Designing a nanobody against a YafQ family toxin

The target is a YafQ family toxin from a type II toxin-antitoxin system of Gammaproteobacteria: MRTIERSSAFKKDWKRVLANPRHKQIESQLVPVLERLVQDLHLEDSLRDHGLVGNWNGYRECHIKPDLLLIYSVQIDGVLRLARIGSHSELF

The starting nanobody, numbered sequentially along its chain: QVQLVESGGGLVQAGGSLRLSCAASRRLYLIDVMAWFRQAPGKEREFVAKISVDDGSTTYGDSVKGRFTISRDKGKNTVYLQMDSLKPEDTAVYYCAAAYQYPDGNRVGGYDYWGQGTQVTVSS

A model of the two together, with the target as the first chain:
Amino acid sequence: MRTIERSSAFKKDWKRVLANPRHKQIESQLVPVLERLVQDLHLEDSLRDHGLVGNWNGYRECHIKPDLLLIYSVQIDGVLRLARIGSHSELF
Amino acid sequence: QVQLVESGGGLVQAGGSLRLSCAASRRLYLIDVMAWFRQAPGKEREFVAKISVDDGSTTYGDSVKGRFTISRDKGKNTVYLQMDSLKPEDTAVYYCAAAYQYPDGNRVGGYDYWGQGTQVTVSS
């Protein structure tokens, strides 16, 4: 199983998500995704998981909710790095 | 629902030791800090100790420095409190807490999860 590391930006994003009433049940939506990612399991198609390019080369994005994105990287050293979480407008 | 569950409390004579444990009902992701607080009857809940999940750094309340040691299992969200040289004034219900964000300072505010508590009673 991979170790989770969080960027400082992710920690700020997470505080914002937890404070948002739209996301009061976010843990039940996020935890199953993290469980699959730390085990290198395939994500469900509904999450629209895909690689990013450009400035985000080497990162992936999935849709925890239609407008709540998780940006992450599965690293060779056994780390799952969480880079950002938020709406498209908040992150791009 | 995630719950924190404390264990290891009990009755002990002054000068004795106890080790408290706290485990989550399921794995907690994204926790930045775990902590112990205590509350004696008629008093406000008091900070005891905290440990950073990221780097393992620890902070202690003044009344317990040198006597209590907080630790955690690497890879699990389990935290321990080793309590040595116990005094009657350590008598309290001890609560485990966890937070998504490492708090500035040692206040009860800012913790996202709390246990139900375990009683520690220190007799003279």

All structures and binding outcomes here are model predictions, not measurements.

Problem: Compared with the reference (the best design so far, initially the starting nanobody), does R27Y+D54E improve predicted binding?

Solution: No, it is about on a par, and the reference stays. In CDR1, Y27 gives up a marginal contact with target M1. In CDR2, E54 keeps the salt bridge to target K11 but loses the one to R6. A new bridge from binder R26 to target E27 may compensate.

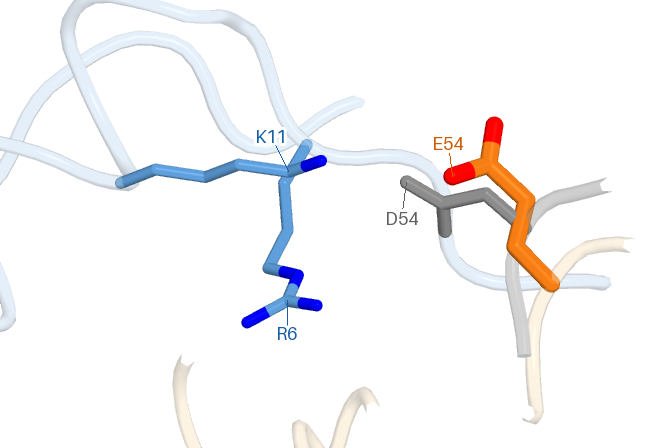
D54E beside target R6 and K11, with the old side chain gray, the new one orange and target residues blue. Here and below, any dashes link polar atoms that lie close in one sampled model; a bond that most other predictions lack is treated as absent in the text.

Problem: Following Y102E+V108P, how does the binder compare with the reference?

Solution: It is predicted to bind better and becomes the reference. Neither CDR3 position steadily touches the target before or after, so any effect is probably indirect. Elsewhere, binder R26 gains a salt bridge to target E27, while binder Y29 loses some packing.

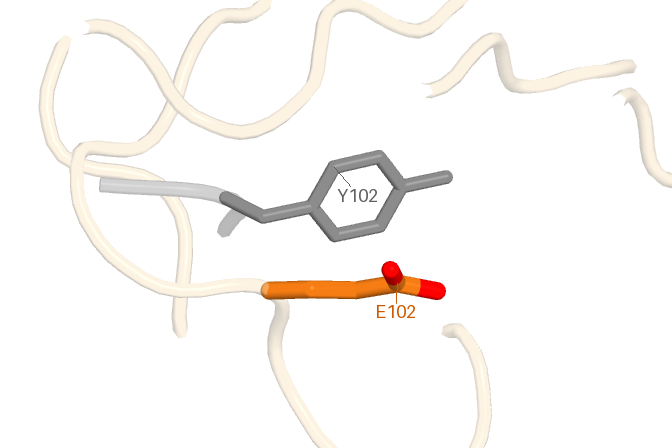
Y102E, with no target residue near enough to draw.

Problem: Does the I31Y+V53L+Y100R variant hold onto the target as well as before?

Solution: Yes, and even better in the model, so it is carried forward. Y31 trades a backbone hydrogen bond to target R6 for packing and a hydrogen bond with target E27. R100 trades packing on target W14, K15 and L18 for a salt bridge to that same glutamate. L53 makes no steady contact. Pairing with E27 plausibly helps, though no mutation is isolated.

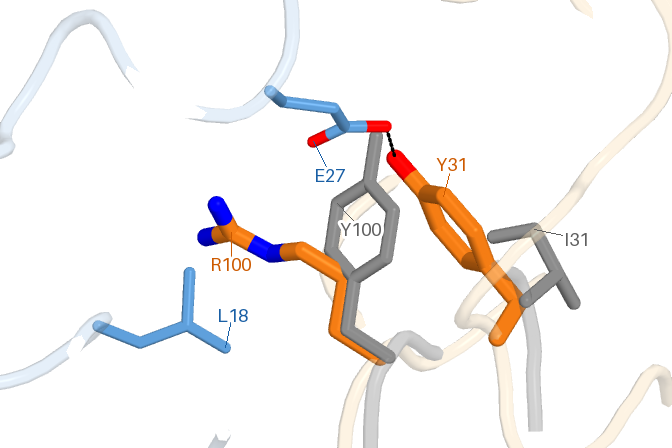
Y100R and I31Y near target L18 and E27, with the old binder laid onto the new pose.

Problem: Predict the consequence of R27N+D32F for target engagement.

Solution: Probably weaker engagement, so the reference stands. N27 loses only a glancing contact with target M1. In CDR1, F32 lies against target R6, K11 and W14, but cannot replace the aspartate's salt bridge to R6. Binder R26 also loses its bridge. Charge pairing seems more useful here than bulk.

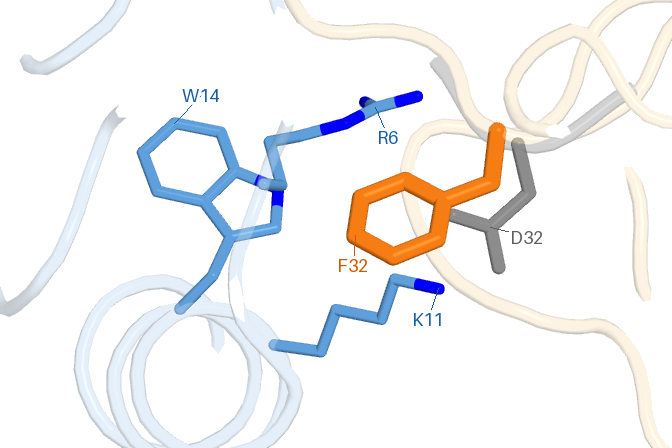
D32F beside target R6, K11 and W14.

Problem: Does R26H+L30Y+R100G improve binding over the reference?

Solution: No, predicted binding declines sharply, and the variant is dropped. The model cannot place it reliably, so its contacts are unknown. It removes the arginines paired with target E27 and enlarges the leucine nestled among target F10, W14, L30 and L34. Any of these changes could be responsible.

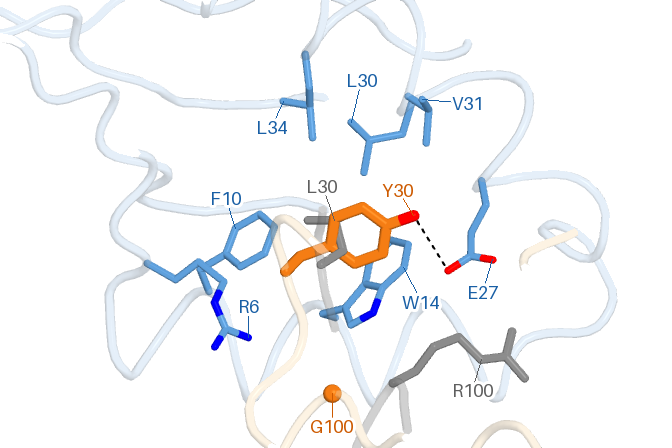
L30Y and R100G, with target residues including F10, W14, E27 and L34.

Problem: How does the binder compare with the reference after Q101V?

Solution: It is expected to bind better and takes over as the reference. In CDR3, the glutamine rested against target K15 and L18, whereas valine touches only K15. A compact nonpolar side chain may suit the lysine's hydrocarbon stem, but the contacts alone do not explain the gain.

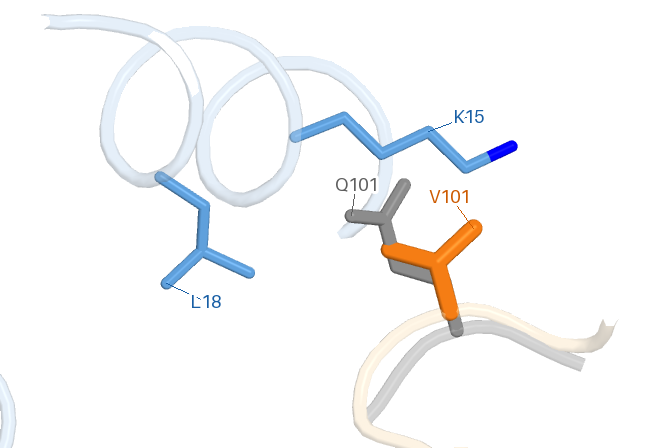
Q101V beside target K15 and L18.

Problem: Does the G109E variant still hold on as well?

Solution: Yes, about as well by prediction, and the reference is unchanged. Neither residue at this CDR3 position makes steady target contact, so the added charge has no evident partner.

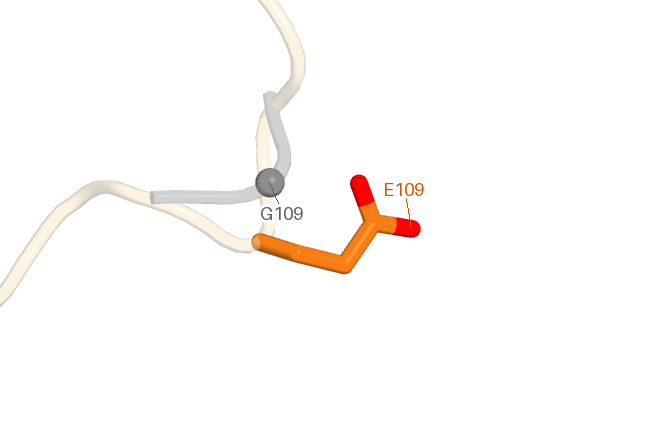
G109E, with no target residue within drawing range.

Problem: Predict how Y31A+D54E affects engagement.

Solution: Probably much weaker engagement, and the variant is set aside. A31 loses the tyrosine's packing and hydrogen bond with target E27 and only grazes target R6. E54 again bridges to target K11 but not R6. Since D54E was tolerated alongside R27Y, suspicion falls mainly on losing the tyrosine.

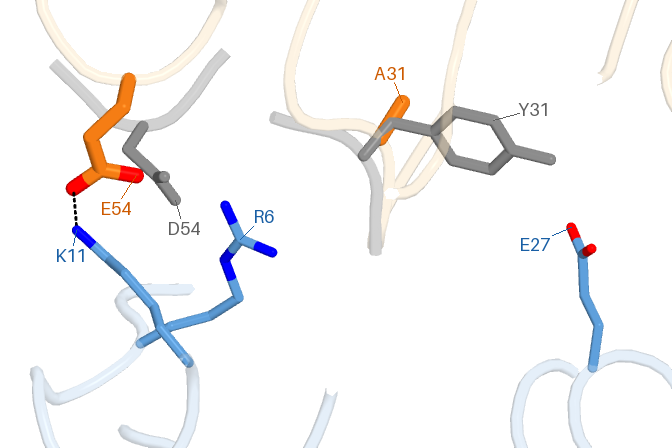
D54E and Y31A with target R6, K11 and E27.

Problem: Is binding improved over the reference with L30G+D54E?

Solution: No, predicted binding falls steeply, and the reference stays. No trustworthy bound arrangement emerges. Glycine removes the side chain that filled the target's hydrophobic patch around F10 and W14, and makes CDR1 more flexible. That is the likelier cause, although D54E may contribute.

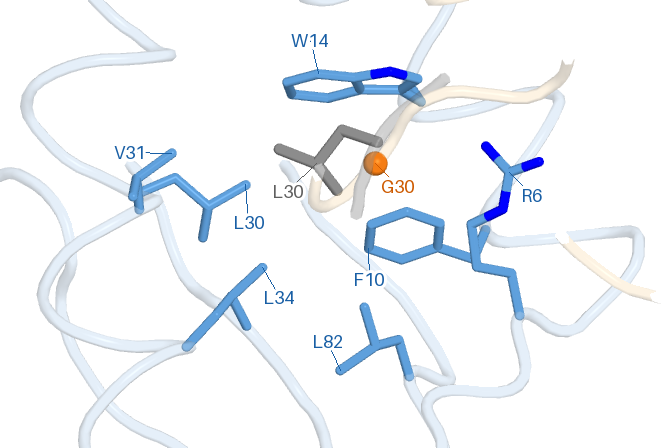
L30G facing target residues including F10, W14, L30 and L34.

Problem: Following Y29W+S52D, how does the binder compare?

Solution: It is predicted to bind better and becomes the reference. In CDR1, W29 keeps the tyrosine's packing on target I4, L34 and E35, gives up V31 and a hydrogen bond to E35, and reaches V38. The larger ring may cover this mostly nonpolar surface better. In CDR2, D52 now brushes target K11, so favorable charge could share the credit.

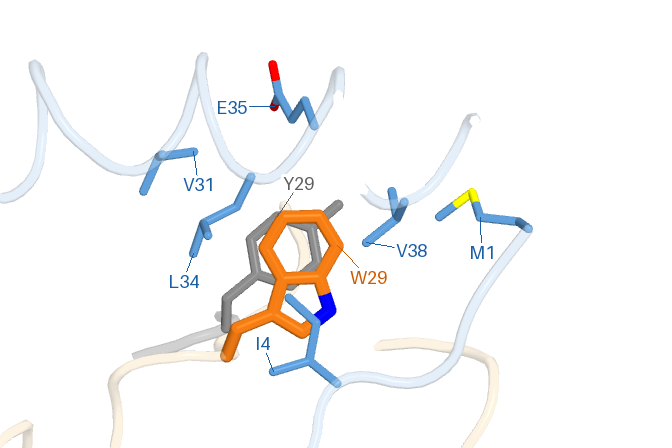
Y29W against target residues including I4, L34, E35 and V38.

Problem: Does the W29M+Y31K variant hold on as well as before?

Solution: No, it holds on less well in the model and is not kept. M29 touches the same target residues as tryptophan, but with a thinner, flexible chain. K31 forms a salt bridge to target E27, while binder R26 loses its own. The lysine may merely displace an existing partner while sacrificing the ring's packing.

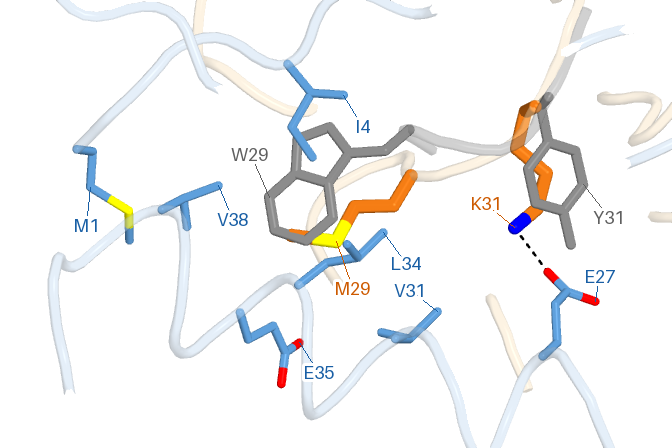
W29M and Y31K with target residues including I4, E27, L34 and V38.

Problem: Predict the effect of R27Q+W29F+R100Q on engagement.

Solution: Probably weaker engagement, leaving the reference in place. Q27 skims target M1 as arginine did, and F29 meets the same target residues as tryptophan with a smaller ring. Q100 stays on target L18, but its link to E27 becomes a hydrogen bond instead of a salt bridge. Less surface and less charge could both matter.

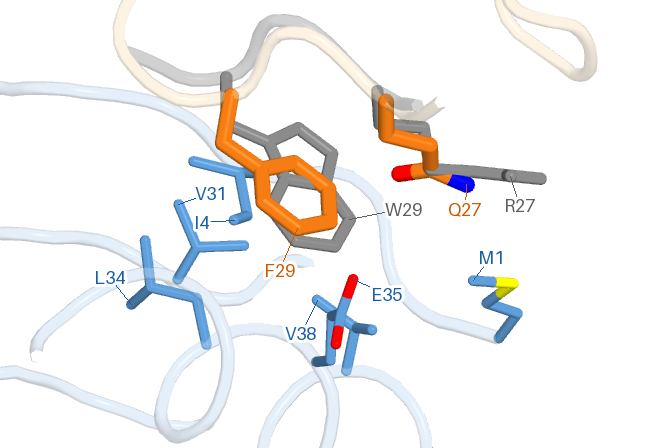
W29F and R27Q with target residues including M1, I4, L34 and V38.

Problem: Does D32G+D54V improve on the reference?

Solution: No, computed binding declines greatly, and the variant is discarded. D32 bridged to target R6, and D54 to target R6 and K11. G32 hardly reaches R6, while V54 offers only packing. This basic patch apparently needs acidic partners.

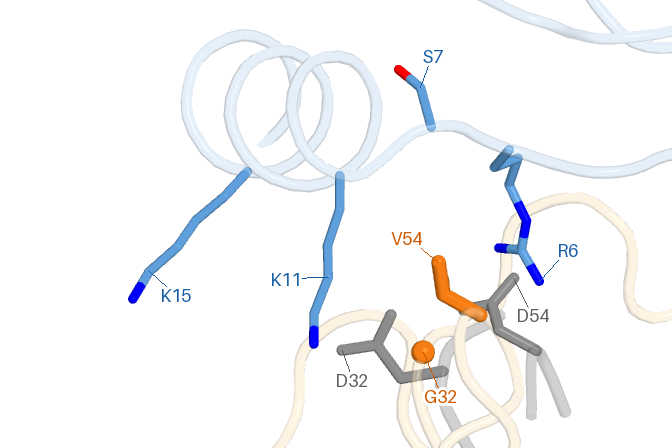
D54V and D32G near target R6, S7, K11 and K15.

Problem: With D32Q+R100L, how does the binder compare with the reference?

Solution: It is expected to bind worse, so the reference remains. Q32 hydrogen-bonds to target R6 in place of a salt bridge. L100 keeps the packing on target L18 but cannot pair with E27. Neutral substitutes seem insufficient, though the losses cannot be separated.

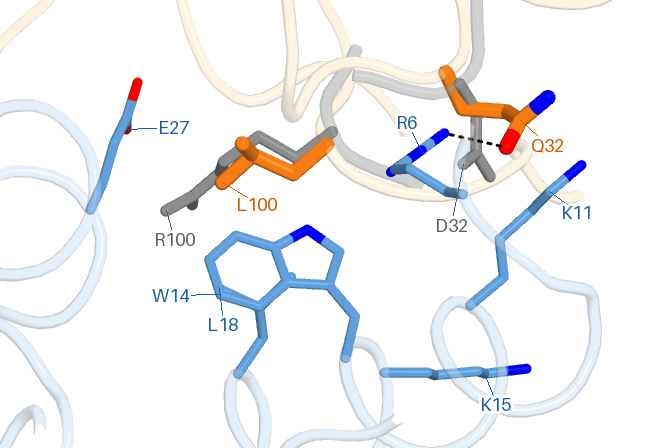
R100L and D32Q with target residues including R6, L18 and E27.

Problem: Does the Y31H+R100G variant keep as good a hold?

Solution: No, its predicted hold is weaker, and it is dropped. H31 only grazes target R6 and E27, where tyrosine made hydrogen bonds, and G100 loses its hold on target L18 and E27. Binder D112 now sits near E27, possibly adding repulsion between like charges.

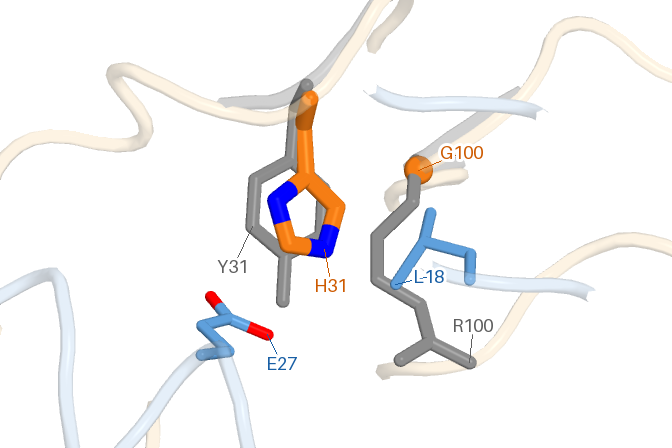
Y31H and R100G near target L18 and E27.

Problem: Predict what D32T+V101A does to engagement.

Solution: Probably far weaker engagement, and the reference stands. T32 loses the salt bridge to target R6, while the smaller A101 still touches target K15. Binder R26 also loses its bridge to target E27. A new bridge from binder D52 to target K11 apparently cannot make up the difference.

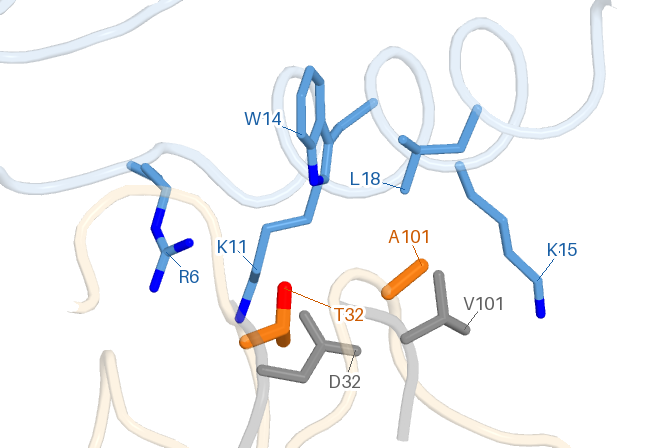
D32T and V101A with target residues including R6, K11 and K15.

The best design carries Y29W+I31Y+S52D+V53L+Y100R+Q101V+Y102E+V108P and is predicted to bind far better than the start, with a confidently modelled interface: QVQLVESGGGLVQAGGSLRLSCAASRRLWLYDVMAWFRQAPGKEREFVAKIDLDDGSTTYGDSVKGRFTISRDKGKNTVYLQMDSLKPEDTAVYYCAAARVEPDGNRPGGYDYWGQGTQVTVSS

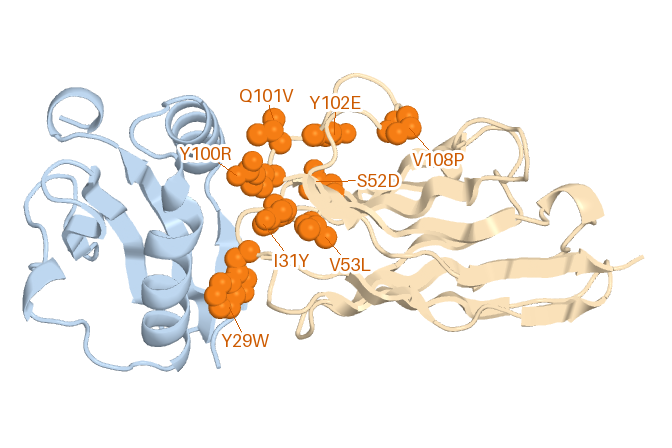
The final complex, with the target pale blue, the binder pale orange and the changed side chains as orange spheres.

For this target, the predictions favor a hydrophobic CDR1 anchor flanked by complementary charges. Binder W29 supplies a broad ring over target I4, L34, E35 and V38, and binder L30 a medium aliphatic chain among target F10, W14, L30 and L34. Binder D32 and D54 provide acids for the target's R6 and K11 patch. Target E27 is best met by binder arginines at 26 and 100 and tyrosine at 31, while a compact valine at binder 101 suits target K15.

Most mutations were tested in groups, so individual roles remain inferences. Still, the predictions argue against neutralizing binder 32, 54 or 100, shrinking 29 or 31, and swapping the leucine at 30 for glycine or tyrosine.